# Shaping an antibody interface against a bacterial NIPSNAP protein

The target was a bacterial NIPSNAP family protein, possibly a single domain of it. Its site combined a strand, a charged loop and a neighboring helical surface.

Target sequence: MFLELRQYTTNPGQRDNWVQFMEETIIPFQVSKGMVIVGSFRGERERPDATQDENQYVWIRRFESESERERLYKAVYQSDEWVNNIAPRIPAMLDRDKIVVTRIEPTAASVIH

Starting antibody Fv: VH: QVQLVQSGAEVKKPGSSVKVSCKASGGDSSIYFVSWVRQAPGQGLEWMGWINTDENWKNYAQKFQGRVIITADESSNTAYMELNSLKSEDTAVYYCAKQEGDGSRYRYSYNSSGMAIWGQGTMVTVSS VL: DIVLTQTPLSLPVSLGDQASISCRSSQSLVKSNGDTHLHWYLQKPGQSPKLLIYKVSNRASGVPDRFSGSGSGTDFTLKISRVEAEDLGVYFCSQESLNEPGTFGAGTKLELK

In silico complex, binder last:
């Protein structure tokens, strides 16, 4: 069992749209295929009067094994729904150059498993 | 270290298709970001497209839109480039390439450190 | 697509000369975080391209310090402080992003007078 920590930077002004897209479309679709989403977060706003938007979004998925991850990735990312309807909407909202993915494991004190 | 090994040279007739393979091996041989570049004899380098294999998204140069298909098979650590409707102008060496660094299954990001790892090239000759 | 224009296309030199190669972009290559994804490659006859400089000014592993890159925005330069025989070949600049197709300049052939 391991977790996949995904750190994203949205395009300027697009974070609210990205969060809505994650909550209404991406997460329900991935859950429908068997993905386990253990967290979905946006960066806390540093200053209410800042001239630049906060663009940080973070989410976490759990996998029981490497073979489970491979099966679920195929079911999601090679699906017609992903390729034709979901993926084409992503570039308007997300800076793909700034995606960071890290595999992590919970420690004994972690409430996220 | 990671090495990219490409399929062998091919001779094709106009109007046919070619599919070139690019297998990653050694070290962490995962293929998260793979680019395809070609070079006609005596000419410069020409970017064809790339694939992110983890989330199956792609980007193609405008010149090749509709003729190129870039795919990958993660189970075999192999990327593919297929070029359809071949013309004599498609005679070239075809390269696959990838960045080095944060491209492991444990942590990856697009670091934009350039293409440090290149395949050996595949000569494709299109003639009648 | 972003157009990269290299000058000169041919650069005759004597060994020991300083060499300078220009790359101009049709639009700014500066990202919102200040990064610039402009790279330089050397290709010798019968070989695959070799990365020399990444992100404008960073030397790739094993590249001698006689190579240096500089520039910003749309104008970039590769310099060789003292040309050696092993430096002869064709130099290419490139740019890329996961949000846009990559492109190469047309190349600059560094050759003996």
């Amino acid at each position: 069992m391991f977790l996949e920590l995904r750190q994203y930077t949205t395009n300027p002004g697009q974070r609210d749209n990205w969060v809505q897209f994650m909550e209404e479309t991406i997460i329900p679709f991935q859950v429908s295929k068997g993905m386990v989403i253990v967290g979905s977060f946006r960066g806390e706003r540093e200053r209410p009067d800042a001239t630049q938007d906060e663009n940080q979004y973070v989410w976490i998925r759990r996998f029981e094994s490497e073979s489970e991850r491979e099966r679920l990735y195929k079911a999601v990312y090679q699906s017609d729904e992903w390729v034709n309807n979901i993926a084409p909407r992503i570039p308007a909202m997300l800076d793909r150059d700034k995606i960071v993915v890290t595999r992590i494991e919970p420690t004994a004190a972690s409430v996220i498993h | 270290q990671v090495q990219l090994v490409q399929s062998g040279a091919e001779v094709k007739k106009p109007g046919s298709s070619v599919k070139v393979s690019c297998k990653a091996s050694g070290g962490d041989s995962s293929i998260y970001f793979v680019s395809w570049v070609r070079q006609a004899p005596g000419q410069g380098l020409e970017w064809m497209g790339w694939i992110n294999t983890d989330e199956n998204w792609k980007n193609y140069a405008q010149k090749f839109q509709g003729r190129v298909i870039i795919t990958a098979d993660e189970s075999s650590n192999t990327a593919y480039m297929e070029l359809n409707s071949l013309k004599s102008e498609d005679t070239a060496v075809y390269y696959c390439a990838k960045q080095e660094g944060d491209g492991s299954r444990y942590r990856y990001s697009y670091n934009s450190s350039g293409m440090a790892i290149w395949g050996q090239g595949t000569m494709v000759t299109v003639s009648s | 697509d972003i157009v990269l224009t290299q000058t000169p296309l041919s650069l005759p030199v004597s060994l020991g000369d300083q060499a300078s190669i220009s790359c101009r972009s049709s639009q700014s290559l500066v990202k919102s975080n200040g990064d610039t994804h402009l790279h330089w490659y050397l290709q010798k006859p019968g070989q695959s391209p070799k990365l020399l400089i990444y992100k404008v000014s960073n030397r790739a592993s094993g590249v001698p310090d006689r190579f240096s890159g500089s520039g910003s925005g749309t104008d970039f330069t590769l310099k060789i402080s003292r040309v050696e025989a092993e430096d002869l070949g064709v130099y290419f600049c490139s740019q890329e992003s996961l949000n846009e197709p990559g492109t190469f300049g047309a190349g600059t052939k560094l050759e003996l007078k």

Numbering runs sequentially along each chain, without an antibody numbering scheme. Nothing was measured in a lab; all structures and outcomes were computed predictions.

Initially, heavy-chain CDR-H3 followed the target strand from Val100 to Arg103, the light chain met the loop from Asp95 to Lys98, and CDR-H2 faced the helical surface. Each candidate was built from and compared with the best design so far, called the reference.

## The strand, the loop and the helical flank

The first candidate combined heavy-chain Y108E with light-chain L98V. The tyrosine had packed against target Val101 and paired with its backbone, while the leucine had contacted target Arg96 and Asp97. It ranked lower and was dropped. Valine preserved the leucine's contacts, but glutamate found no stable partner, the pose shifted, and backbone pairing with target Arg103 also disappeared. An acid probably suited the nonpolar valine surface poorly.

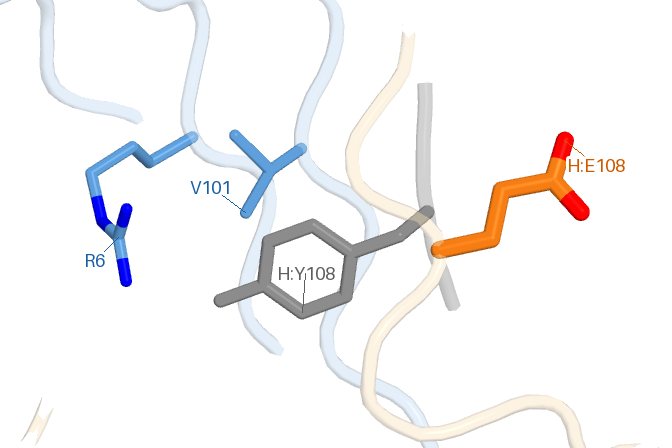
Heavy-chain Y108E near target Arg6 and Val101, with the old side chain gray, the new one orange and target residues blue. Here and below, any dashes link polar atoms that lie close in one sampled model; the text follows the consensus of the predictions, so the two can differ.

Heavy-chain D54I and W57Y came next. The aspartate had formed salt bridges with target Arg6 and Arg69 and touched Tyr73; the tryptophan had rested on target Arg96 and Ile99. Predicted affinity was essentially unchanged, so the reference stayed. Isoleucine retained the Tyr73 contact and tyrosine the Arg96 contact. Relief from repulsion by nearby target Glu4 may have offset the lost bridges.

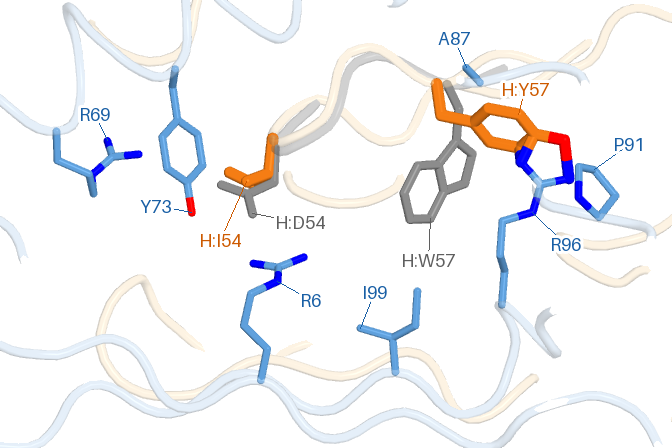
Heavy-chain D54I and W57Y among target Arg6, Arg69, Tyr73, Arg96 and Ile99.

Heavy-chain W57I replaced the same tryptophan, while light-chain S97Y replaced a serine hydrogen-bonded to target Asp97. The pair ranked far lower and was discarded. No reliable pose emerged, so contacts could not explain the result.

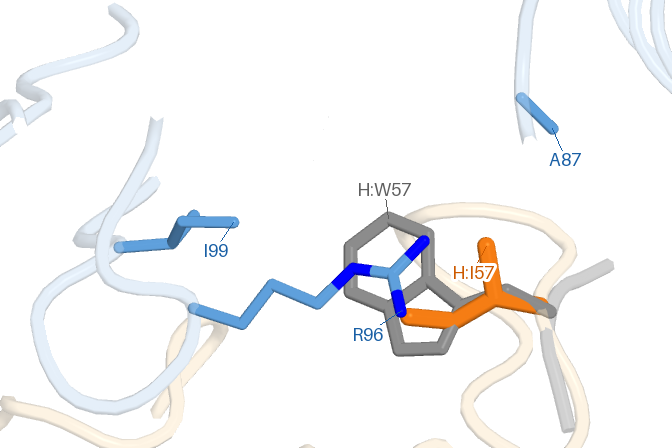
Heavy-chain W57I overlaid on the reference pose, with target Ala87, Arg96 and Ile99.

Light-chain L98P and N99R altered neighbors that had both packed against target Arg96 and hydrogen-bonded to Asp97, with the asparagine also bonding to target Asp95 and the Arg96 backbone. These edits were expected to reduce affinity and were not kept. Arginine formed a salt bridge with Asp95, but proline only grazed the loop. That bridge may have been a poor substitute for asparagine's hydrogen-bond network.

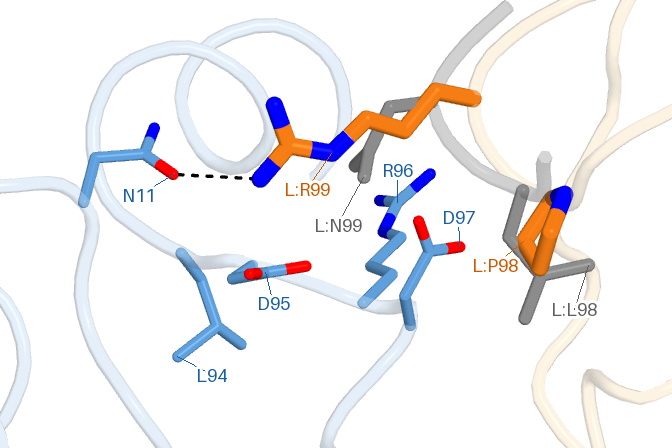
Light-chain L98P and N99R beside target Asp95, Arg96 and Asp97.

Heavy-chain R105I accompanied light-chain N33S. The arginine had bonded through its backbone to target Arg103, placing like charges close together, and the asparagine had leaned on target Lys98. The ranking hardly moved, leaving the reference in place. Isoleucine kept the backbone bond, while serine scarcely reached Lys98. Either both side chains mattered little or their effects canceled.

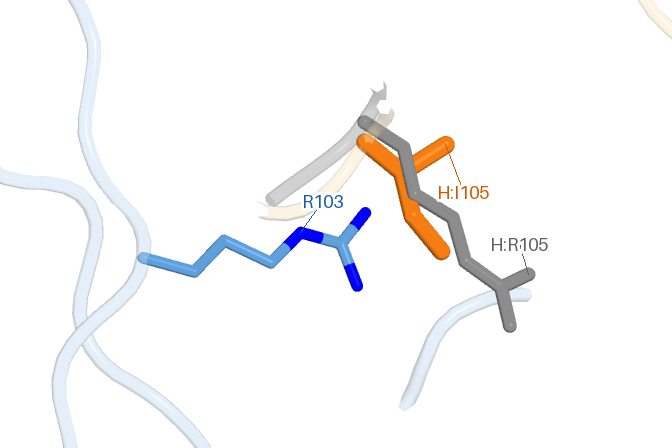
Heavy-chain R105I next to target Arg103.

## Around Asp97 and along the target strand

Heavy-chain F33L changed a residue without a steady target contact, and light-chain H37K changed one that only brushed target Asp97. Together they were predicted to stabilize the complex, and this candidate became the reference. Lysine packed against Asp97 and formed a salt bridge, while heavy-chain Tyr110 and Asn111 gained backbone pairing with target Ile99 and Asp97, respectively. A longer, positive side chain reaching the acid was a plausible cause, though neither edit was tested alone.

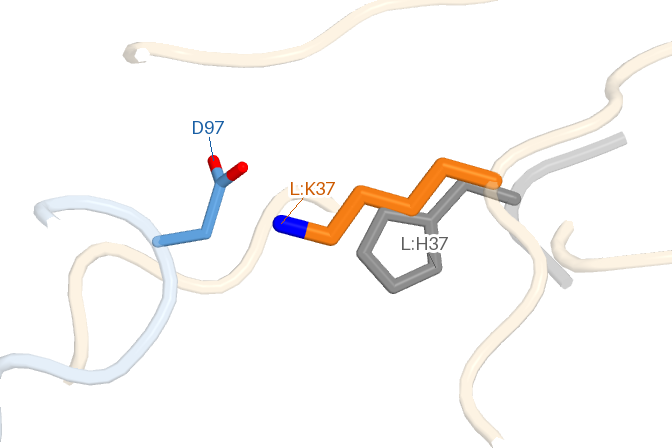
Light-chain H37K beside target Asp97.

Heavy-chain N56P and S109T replaced an asparagine bonded to the backbone of target Tyr77 and a serine resting on target Val100. A large loss of affinity was predicted, and both were rejected. The pose was uncertain, but proline's rigid backbone and inability to donate a hydrogen bond could have disturbed CDR-H2.

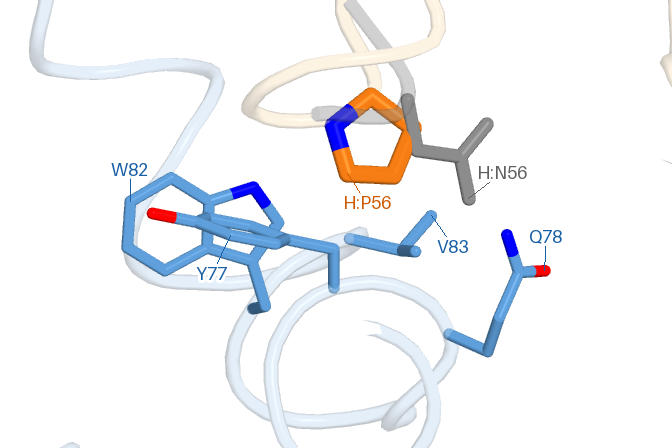
Heavy-chain N56P overlaid on the reference pose near target Tyr77, Gln78, Trp82 and Val83.

Another candidate carried heavy-chain D54W, N56G, Y108D and Y110N. On the target, the aspartate had engaged Arg69 and Tyr73, the asparagine Tyr77, and the tyrosines Val101 and Ile99. It ranked lower and was set aside. Tryptophan packed against Arg69 and Tyr73, and the new asparagine bonded to the Ile99 backbone, but glycine and the new aspartate made only glancing contacts. Backbone pairing with target Val101 and Arg103 vanished, suggesting again that an acid at heavy-chain 108 loosened the strand, although the other edits could have contributed.

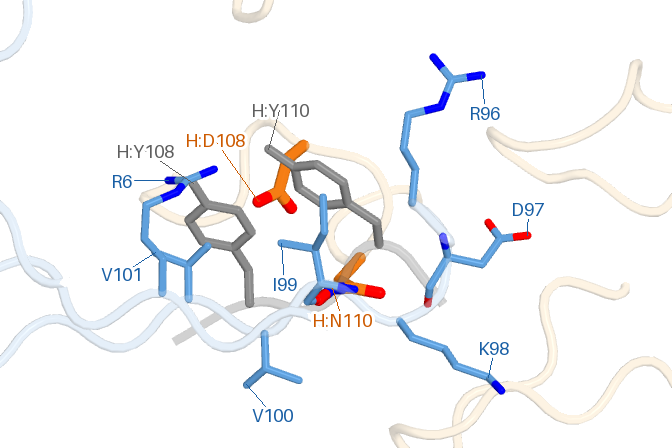
Heavy-chain Y108D and Y110N along target Ile99, Val100 and Val101.

Heavy-chain R105S and light-chain L98G shortened the arginine beside target Arg103 and the leucine lying against target Arg96 and Asp97. Expected to enhance affinity, both were carried forward. Neither new residue made much contact, but heavy-chain Leu33 now reached target Arg96, and heavy-chain Trp57 added target Ala87 and Ile90. Less repulsion and a more flexible loop may have let the antibody resettle, even though heavy-chain Asp54 lost its contacts.

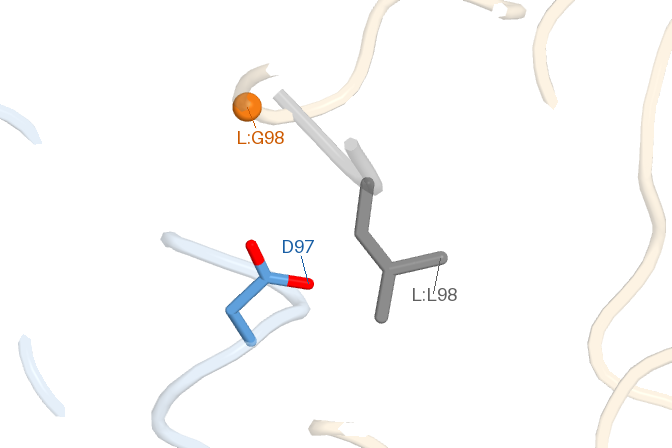
Light-chain L98G near target Asp97, with the earlier binder overlaid on the candidate's pose.

Heavy-chain Y106H and Y108H exchanged the tyrosines that packed against target Arg103 and Val101 and paired with their backbones. This candidate ranked far lower and was abandoned. Both histidines kept the backbone bonds but lost the packing, and neighboring contacts with target Val100 and Thr102 weakened. These polar rings apparently fitted the strand poorly, though the damage could have come mainly from either one.

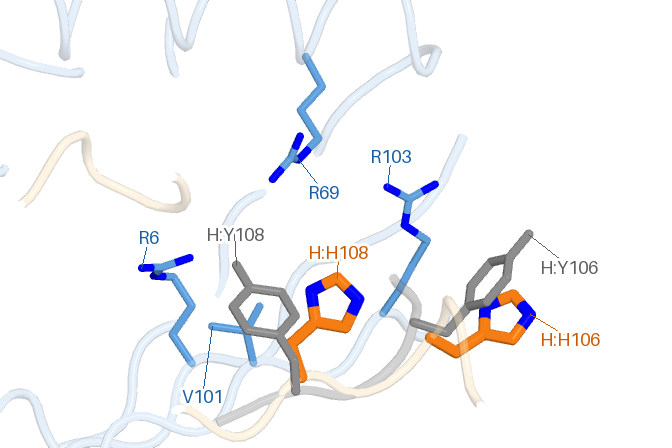
Heavy-chain Y106H and Y108H opposite target Arg103 and Val101.

## CDR-H2 and the surrounding loops

Heavy-chain W57I was then paired with light-chain K31R. The tryptophan by now covered target Ala87, Ile90, Pro91, Arg96 and Ile99, whereas the lysine had no consistent partner. The edits were predicted to destabilize the complex severely, so the reference stood. Without a dependable pose, the cause remained unclear.

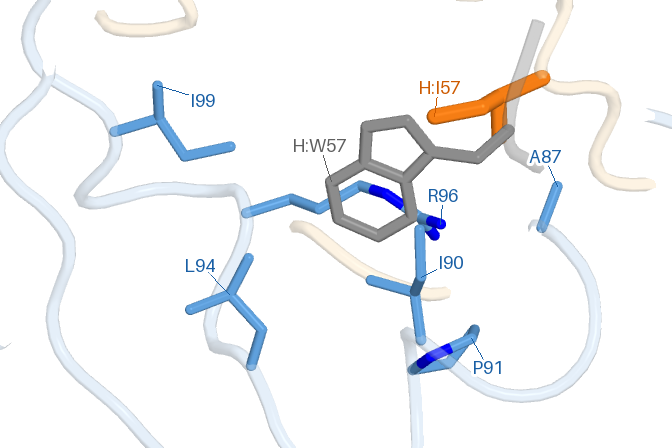
Heavy-chain W57I amid target Ala87, Ile90, Pro91, Arg96 and Ile99.

Heavy-chain N52I, K58V, R107T and Y108T followed. The asparagine and lysine had made little or no contact, the arginine had packed and bonded with target Thr102, and the tyrosine had held target Val101. The combination ranked higher and became the reference. Both threonines preserved their predecessors' hydrogen bonds despite losing packing, perhaps because their branched side chains favor an extended backbone. Isoleucine and valine merely skimmed the target, but heavy-chain Trp57 and Asn59 gained packing against target Leu94 and Pro91, respectively. Either loop could have supplied the benefit.

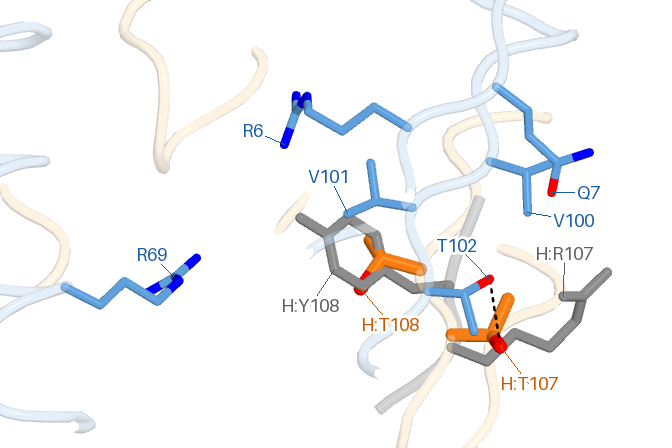
Heavy-chain R107T and Y108T alongside target Val100, Val101 and Thr102.

Heavy-chain D54N and Y110D were combined with light-chain N33V and N99R. In that order, the old residues had contacted target Arg69 and Tyr73; covered Arg96 and Ile99; brushed Lys98; and bonded to the backbones of Pro91, Leu94 and Arg96. The set was expected to reduce affinity sharply and was discarded. No trustworthy pose was available, although losing the tyrosine's packing and the light-chain backbone bonds seemed plausible causes.

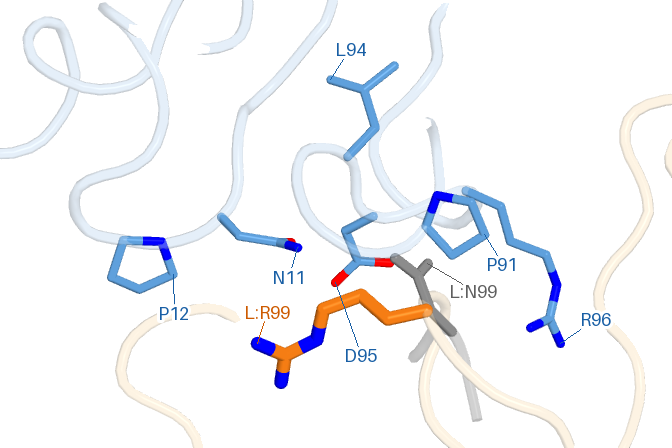
Light-chain N99R near target Pro91, Leu94, Asp95 and Arg96.

Heavy-chain W57I and light-chain K31R were tried again on the current reference. Here the tryptophan lay against target Ile90, Pro91, Leu94, Arg96 and Ile99, and the lysine still lacked a steady partner. This time the pair was predicted to stabilize the complex and was kept. Isoleucine nestled against nonpolar target Trp82, Ile90 and Pro91, arginine bridged target Asp95 and Asp97, and light-chain Ser32 bonded to target Lys98. A salt bridge to target Arg69 and the bond to Thr102 were lost. Only heavy-chain N52I, K58V, R107T and Y108T distinguished this attempt from the earlier one, so they presumably positioned the loops to accept the pair.

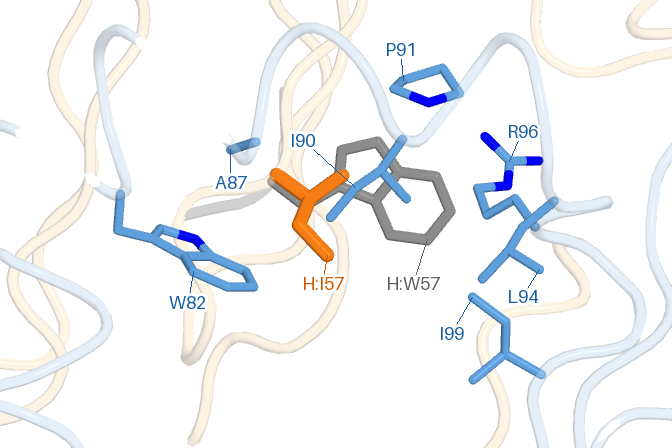
Heavy-chain W57I with target Trp82, Ile90, Pro91 and Leu94.

## The interface as a whole

That last candidate was the best overall, ranking far higher than the start with a confidently predicted interface. It carried heavy-chain F33L, N52I, W57I, K58V, R105S, R107T and Y108T, plus light-chain K31R, H37K and L98G.

Final sequence: VH: QVQLVQSGAEVKKPGSSVKVSCKASGGDSSIYLVSWVRQAPGQGLEWMGWIITDENIVNYAQKFQGRVIITADESSNTAYMELNSLKSEDTAVYYCAKQEGDGSSYTTSYNSSGMAIWGQGTMVTVSS VL: DIVLTQTPLSLPVSLGDQASISCRSSQSLVRSNGDTKLHWYLQKPGQSPKLLIYKVSNRASGVPDRFSGSGSGTDFTLKISRVEAEDLGVYFCSQESGNEPGTFGAGTKLELK

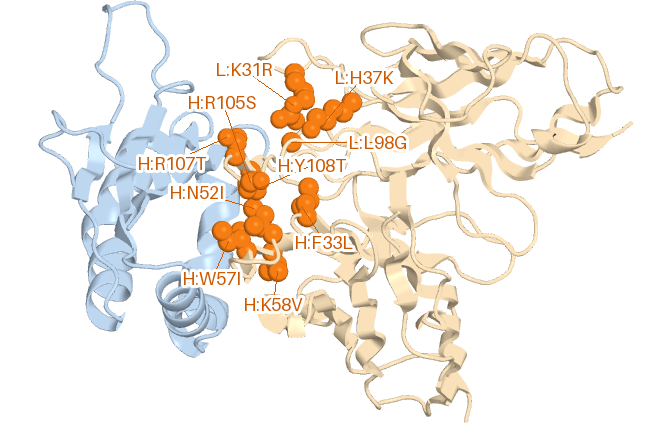
The final complex, with the target pale blue, the binder pale orange and side chains that differ from the start as orange spheres.

At the charged loop, the predictions favored positive side chains at light-chain 31 and 37 facing the target's Asp95 and Asp97 patch, with light-chain Asn99 bonding to the loop backbone. Target Arg96 was met by acidic light-chain Glu96 and by packing from heavy-chain Leu33, Trp50 and Tyr110.

Along the strand, they favored backbone pairing through heavy-chain 106 and 108, with tyrosine at the former and threonine or tyrosine at the latter. At the helical flank, they favored heavy-chain Glu55 opposite target Arg6, heavy-chain Asn56 bonding to target Tyr77, and a hydrophobic residue at heavy-chain 57, where isoleucine helped only in combination with other edits.

Disfavored candidates carried acids at heavy-chain 108, small polar or acidic residues at heavy-chain 110, paired histidines along the strand, proline at heavy-chain 56 or light-chain 98, or arginine at light-chain 99. Because every edit arrived with others, these were choices to be wary of rather than individually proven faults.